Engineer: The target is a lactococcin 972 family bacteriocin from Saccharomonospora: MRVKKLMASAVVAGALTTGVGALSVPAFAESAQAQGDVSTMACGVRAWEPTVSGGTLTGRTGRGGCTTRTTYLWSQVKRDINNWPDRVHGENYRTYVVNAYVDARGGCGPAARHYTEGWATSGGADESGHPWRC

The starting binder is a nanobody: DVQLQASGGGSVQAGGSLRLSCVASQNGVFSRLSGWYRQVPGSQRERVALIVLGKPHYAGSVEGRFTISRDNAKNSIYLQMNNLKPEDSAVYYCRALGGFDYWGQGTQVTVSS

A model of the two together, with the target as the first chain:
């Protein structure tokens, strides 16, 4: 059985964790939802919703805001299957990085909900939303 | 279909030890990425220990106290938990990740002060 427990809060971003919670700040997470950019976040890991191009599913994970290396930064792009283990469509990793992105790629299968899971061995993990793709 | 069966949980006093086991119903299930996660009610599930391409990696809060291992002949992974603390209390889940993302049913660990 699977958990749907989500998400590292994007911290609240709507506006939050910098001491400037109010601003028209793009908090680090102002657009945690913004695709592909970790340059303004506190040290952590972010996973972005998969994209599809030419039948290829891509799931991006990023580590940003950190000053120490992680041995692995790992990304997986998966199909969310009700009442069945999720299918891993692609995975990728980088080694010995401080801040970096890594893209997992795999071929589309059936149209379904898909998501990215990412983590670093030093700590930090995230799971994207599960949009309909393929 | 692959099933993961976790066992070995229980209640112990702080400072005690437990050994968790997770058995897979098929060979080769733990060969790439496998490990243990834990969850307390109301919190996100967190990584405790993983074997990543044959090498163990631990959360900082358990490093030095917990040891993950794999026995391929028995299709099993284990978590030896020493010097347990009340904050280690959680449901512990084993995981195997390959072509599919498999999770065990969980085993409760309760550590009393």
């Amino acid at each position: 059985m699977r958990v749907k427990k989500l998400m590292a809060s994007a911290v609240v971003a709507g506006a939050l964790t910098t001491g400037v919670g109010a601003l028209s700040v793009p908090a680090f997470a102002e657009s945690a939802q913004a695709q592909g950019d970790v340059s303004t976040m506190a040290c952590g890991v972010r996973a972005w919703e998969p994209t599809v191009s030419g039948g290829t599913l891509t799931g991006r994970t990023g580590r940003g805001g950190c000053t120490t290396r992680t041995t692995y930064l790992w990304s997986q792009v998966k199909r969310d299957i009700n009442n069945w283990p999720d299918r891993v469509h692609g995975e990728n990793y980088r080694t010995y990085v401080v801040n970096a992105y890594v893209d997992a790629r795999g071929g589309c299968g059936p149209a379904a909900r898909h998501y990215t899971e990412g983590w670093a061995t030093s700590g930090g993990a995230d799971e994207s939303g599960h949009p309909w793709r393929c | 279909d692959v099933q993961l069966q976790a066992s070995g949980g229980g209640s112990v006093q702080a400072g005690g030890s437990l050994r968790l086991s997770c058995v897979a119903s098929q060979n080769g299930v733990f060969s790439r990425l496998s490990g243990w996660y834990r969850q307390v009610p109301g919190s996100q599930r967190e990584r405790v220990a993983l074997i990543v391409l044959g090498k163990p990696h631990y959360a900082g809060s358990v490093e030095g106290r917990f040891t993950i291992s794999r026995d391929n002949a028995k299709n099993s992974i284990y978590l030896q938990m020493n010097n347990l603390k009340p904050e280690d209390s959680a449901v512990y889940y084993c995981r195997a990740l390959g072509g599919f993302d498999y999770w065990g049913q969980g085993t409760q660990v309760t550590v009393s002060s």

Where do they meet?

Analyst: All structures and binding outcomes here are computed, not measured. Numbering is sequential along each chain. The nanobody covers target strands bearing the aromatics Tyr72, Trp74, Tyr93 and Trp119 and the charged Lys78, Glu91 and Glu117. Its CDR1 and CDR2 meet the aromatics, while CDR3 runs along the target from Trp84 to Val88.

Engineer: What happens with Leu53 to Phe, in the nanobody's CDR2?

Analyst: It is predicted to strengthen binding, and this variant becomes the current lead. Both side chains lie against the target's Tyr72, Trp74 and Tyr93, so the gain probably comes from a broad, flat ring fitting those aromatics better.

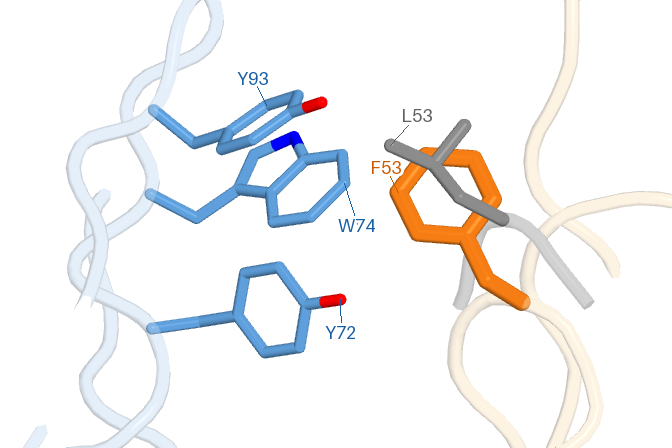
Leu53 to Phe beside Tyr72, Trp74 and Tyr93, with the old side chain gray, the new one orange and target residues blue. The close-ups each come from a single predicted structure, whose polar contacts are dashed; the text goes by what most predictions agree on, which may be fewer bonds.

Engineer: What about Leu97 to Ile with Phe100 to Tyr, both in CDR3?

Analyst: The pair is computed to be favorable, and both carry forward. Tyr100 keeps phenylalanine's contacts with the target's Trp84, Pro85 and Arg87, while Ile97 only grazes the target's Gln76 and Val88, where leucine rested more fully. These contacts don't explain the gain or show which replacement supplies it.

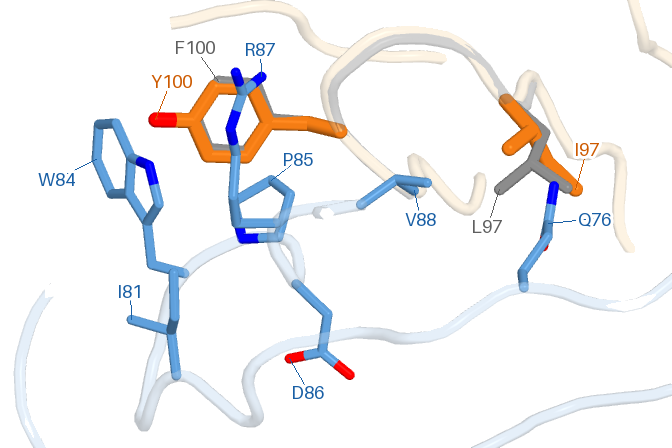
Leu97 to Ile and Phe100 to Tyr near the target's Gln76, Trp84, Pro85, Arg87 and Val88.

Engineer: And Leu33 to Tyr in CDR1, with Gly99 to Trp in CDR3?

Analyst: Together they are predicted to weaken binding greatly. Tyr33 keeps leucine's contacts with the target's Trp74 and Trp119 and adds hydrogen bonds to Trp74 and Glu91. Trp99 retains the backbone bonds to the target's Arg87 and Val88 and leans against Arg87. Added contacts don't explain a loss, though either bulky ring may strain the fit.

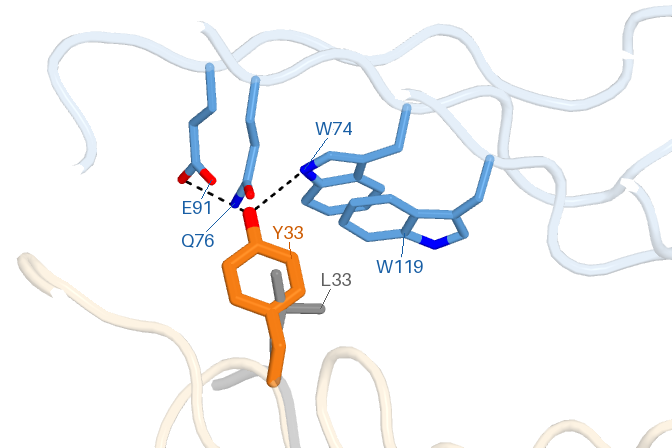
Leu33 to Tyr near the target's Trp74, Glu91 and Trp119, with the old binder laid onto the new pose.

Engineer: How does Asp101 to Asn, in CDR3, fare?

Analyst: It is computed to be strongly unfavorable. The backbone hydrogen bond to the target's Asp86 survives, but the neutral amide loses the salt bridge to its Lys78. That bridge seems worth more than any relief from repulsion by the target's nearby Glu117. The binder's Phe53 also loses touch with the target's Tyr72.

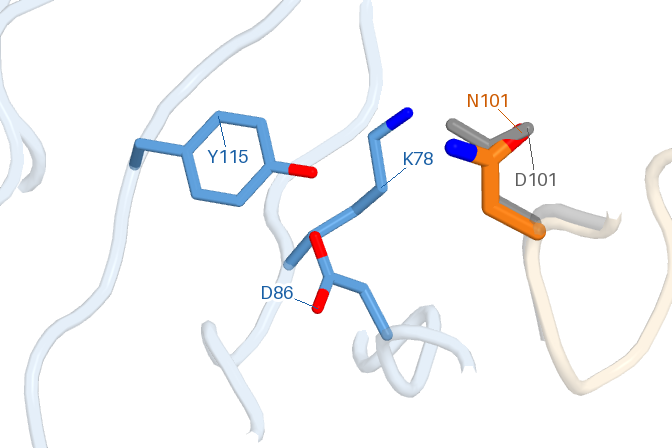
Asp101 to Asn near the target's Lys78 and Asp86, with the old binder laid onto the new pose.

Engineer: Suppose we combine Leu33 to Arg with Phe53 to Leu?

Analyst: Binding is predicted to weaken sharply. No reliable pose emerges, so the new contacts are unknown. Leu53 was accommodated in the starting design, which casts suspicion on Arg33, a charge replacing a hydrophobic group beside the target's Trp74 and Trp119.

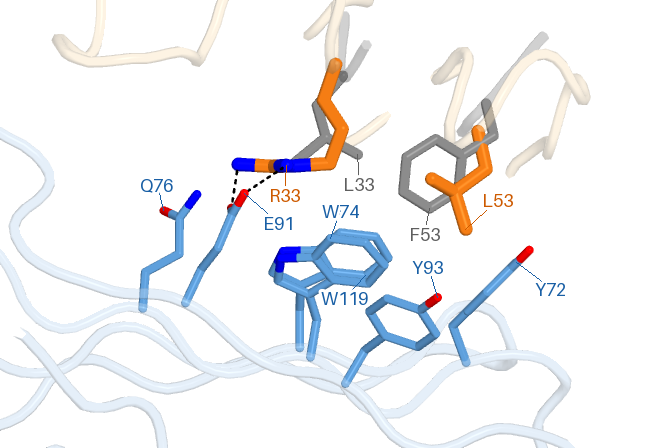
Leu33 to Arg and Phe53 to Leu, with the target's Tyr72, Trp74, Tyr93 and Trp119.

Engineer: What of Ile97 to Leu with Tyr100 to Leu?

Analyst: That variant is computed to be highly unfavorable. Leu97 rests against the target's Gln76, while Leu100 still meets its Pro85 and Arg87 but no longer Trp84. The binder's Gly99 loses its hydrogen bond to Arg87, and its Asp101 crowds the target's like-charged Asp86. An aromatic ring at 100 may help seat the whole loop.

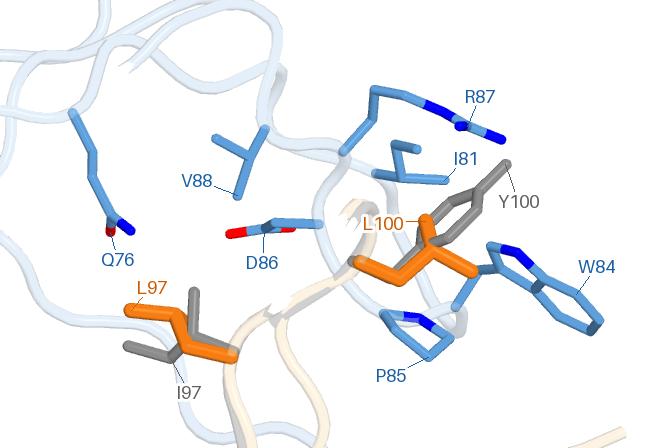
Ile97 to Leu and Tyr100 to Leu near the target's Gln76, Trp84, Pro85 and Arg87.

Engineer: And Arg32 to Asn in CDR1, with Tyr100 to Asp?

Analyst: These are predicted to weaken binding severely, and the pose is too uncertain to read. Asparagine cannot reproduce Arg32's salt bridge to the target's Glu91, and aspartate has no ring to lay against its Trp84 and Pro85. Either could be responsible.

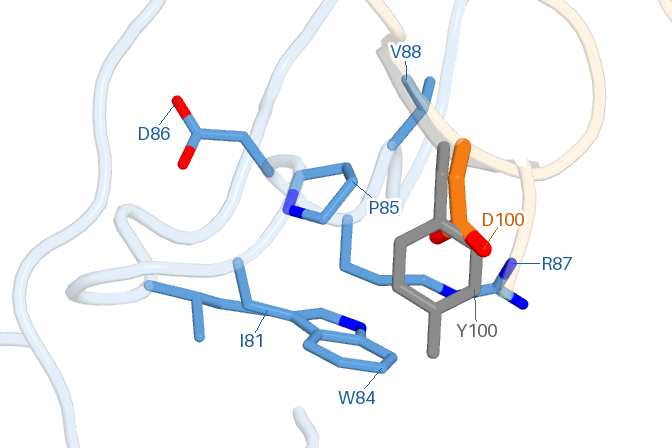
Tyr100 to Asp near the target's Trp84, Pro85 and Arg87, with the variant laid onto the earlier design's pose.

Engineer: What does Lys55 to Arg do in CDR2?

Analyst: It is computed to be about neutral, so the current lead stands. Lysine has no consistent partner, and arginine only brushes the target's Tyr96, suggesting a position at the rim of the interface.

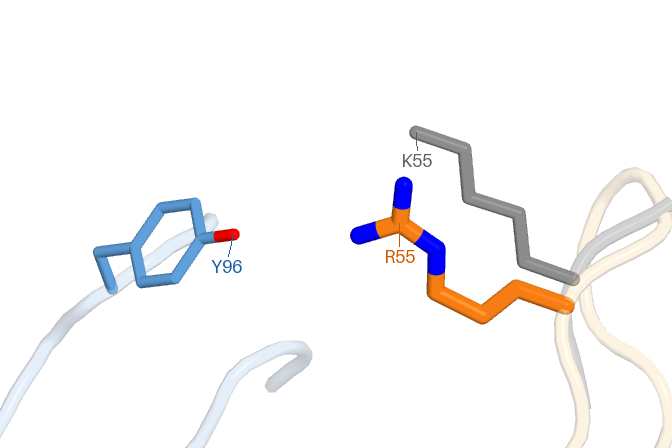
Lys55 to Arg beside the target's Tyr96.

Engineer: How about Asp101 to Glu?

Analyst: A large weakening of binding is predicted. Glutamate keeps the salt bridge to the target's Lys78 and adds a hydrogen bond to its Tyr115, but it sits near both Asp86 and Glu117 of the target, and the pose shifts. Taken with the asparagine result, this suggests the position needs both a negative charge and a short reach.

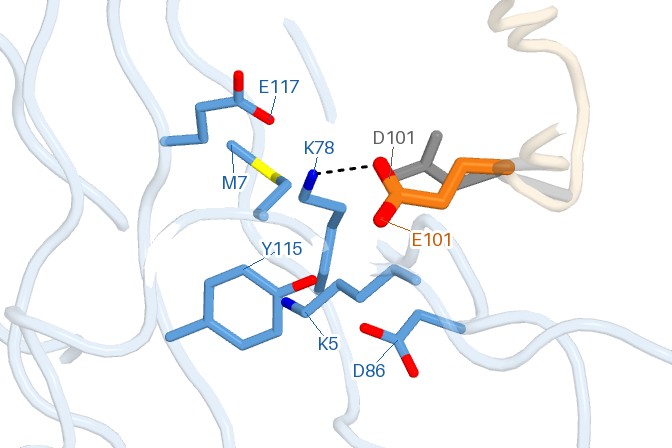
Asp101 to Glu near the target's Lys78, Asp86, Tyr115 and Glu117, with the old binder laid onto the new pose.

Engineer: And Gly99 to Leu with Tyr100 to Phe?

Analyst: Predicted binding is essentially unchanged, and neither is kept. Leu99 trades the backbone hydrogen bond to the target's Arg87 for packing against it, while holding the bond to Val88. Phe100 has the same partners as tyrosine. Unless the effects cancel, the hydroxyl matters little.

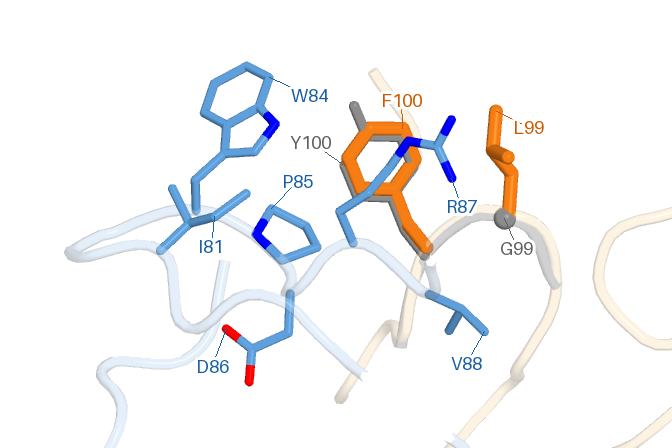
Gly99 to Leu and Tyr100 to Phe near the target's Trp84, Pro85, Arg87 and Val88.

Engineer: What comes of Leu33 to Met with Phe53 to Tyr?

Analyst: The combination is computed to be very unfavorable. Met33 still touches the target's Trp74 and Trp119, while Tyr53 keeps Trp74 and Tyr93 but loses Tyr72. The hydroxyl may displace the ring, though methionine's flexibility could also cost something.

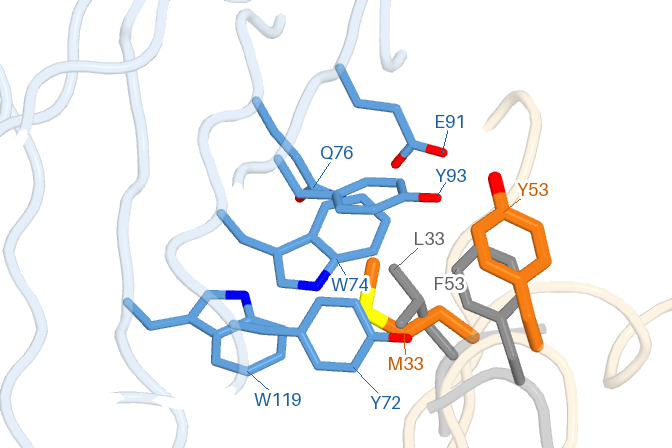
Leu33 to Met and Phe53 to Tyr among the target's Tyr72, Trp74, Tyr93 and Trp119.

Engineer: And Val52 to Tyr with Phe53 to Leu, both in CDR2?

Analyst: They are predicted to weaken binding substantially. Val52 nestles among the target's Tyr72, Trp74 and Trp119. Tyrosine keeps only Trp74 of these, reaching instead to Tyr93 and hydrogen bonding with Glu91. Leu53 loses the target's Trp74, and the binder's His57 leaves the target's Thr71. A ring at 52 may be too large, compounding the loss of Phe53.

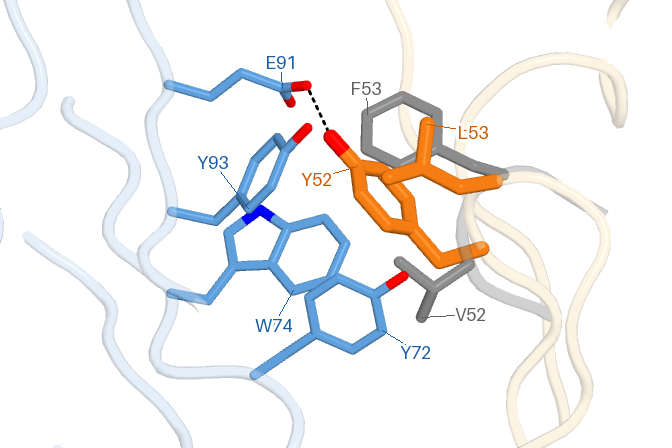
Val52 to Tyr and Phe53 to Leu near the target's Tyr72, Trp74, Glu91 and Tyr93, with the old binder laid onto the new pose.

Engineer: What about Leu33 to Ile with Gly99 to Asp?

Analyst: This pair is predicted to strengthen binding, making it the current lead. Ile33 keeps the contacts with the target's Trp74 and Trp119, and Asp99 keeps the backbone bonds to its Arg87 and Val88. The binder's Arg47 actually loses a hydrogen bond to the target's Ala120 backbone. Isoleucine might fit more snugly, or aspartate might feel Arg87's positive charge, but the contacts establish neither.

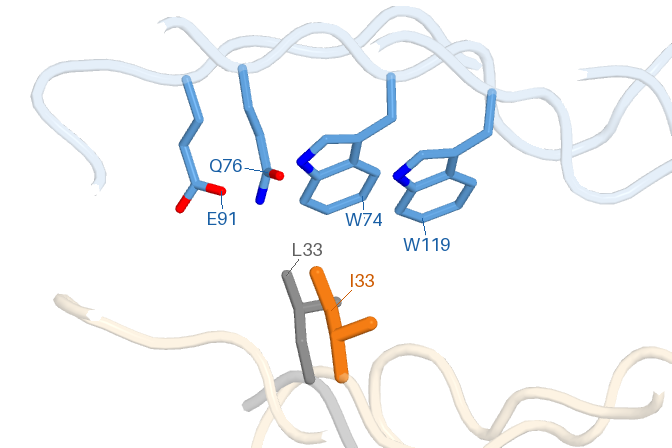
Leu33 to Ile beside the target's Trp74 and Trp119.

Engineer: How does Arg32 to Gln with Ile97 to Leu compare?

Analyst: It is computed to be strongly unfavorable. The pose shifts, and the salt bridge to the target's Glu91 dwindles to a glancing contact. Leu97 meets the target's Gln76 just as isoleucine does, so the missing charge is the likelier cause.

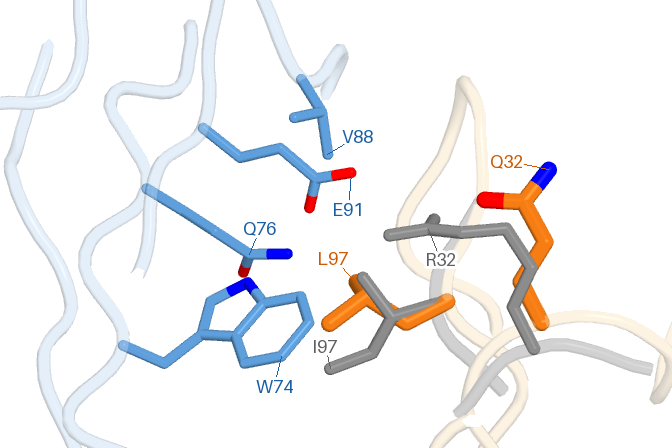
Arg32 to Gln and Ile97 to Leu near the target's Gln76 and Glu91.

Engineer: And Tyr102 to Lys, in CDR3?

Analyst: That is predicted to weaken binding. Both residues touch the target's Pro85, but a flat ring probably covers proline better than a flexible, charged chain does.

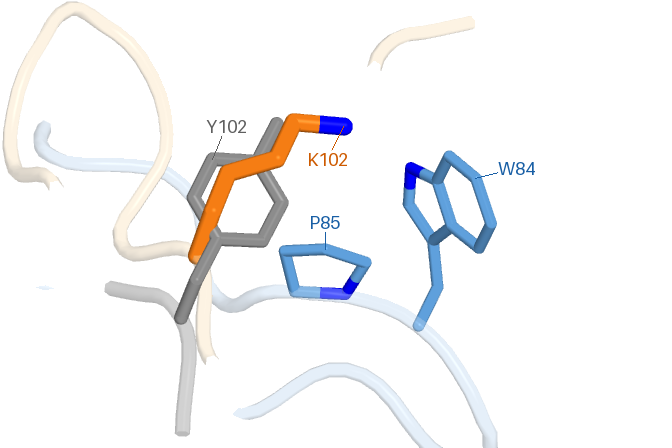
Tyr102 to Lys beside the target's Trp84 and Pro85.

Engineer: Which design comes out best overall?

Analyst: The one carrying Ile33, Phe53, Ile97, Asp99 and Tyr100. It has a confidently modelled interface and is predicted to bind far better than the start: DVQLQASGGGSVQAGGSLRLSCVASQNGVFSRISGWYRQVPGSQRERVALIVFGKPHYAGSVEGRFTISRDNAKNSIYLQMNNLKPEDSAVYYCRAIGDYDYWGQGTQVTVSS

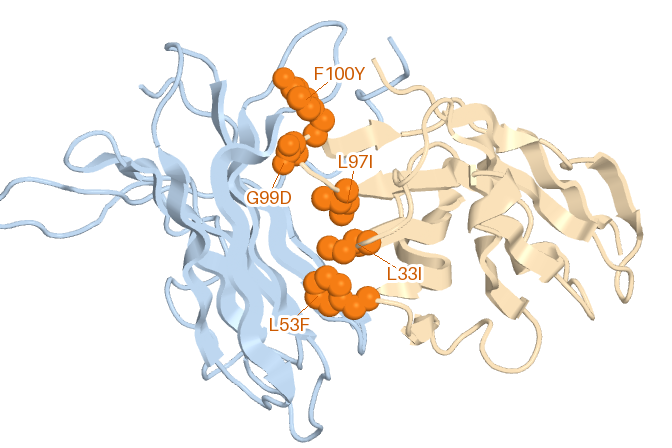
The final complex, with the target pale blue, the binder pale orange and side chains that differ from the start as orange spheres.

Engineer: So what does this target want from a binder?

Analyst: The predictions favor hydrophobic side chains against its aromatic patch: compact, branched ones at binder positions 33 and 52, and phenylalanine at 53. They favor aromatic rings at binder positions 100 and 102, over the target's Trp84 and Pro85 loop, with CDR3's backbone bonds to the target's Asp86, Arg87 and Val88 intact. The binder's Arg32 should pair with the target's Glu91, and its Asp101 with Lys78. Its Arg95 also pairs with the target's Glu117, though no variant tests that. Binder positions 55 and 99 appear more accommodating.

The predictions argue against neutralizing Arg32 or Asp101, lengthening Asp101, or removing the rings at 100 and 102. Bulk or charge at 33 and tyrosine at 52 or 53 also look risky, although that evidence comes only from paired replacements.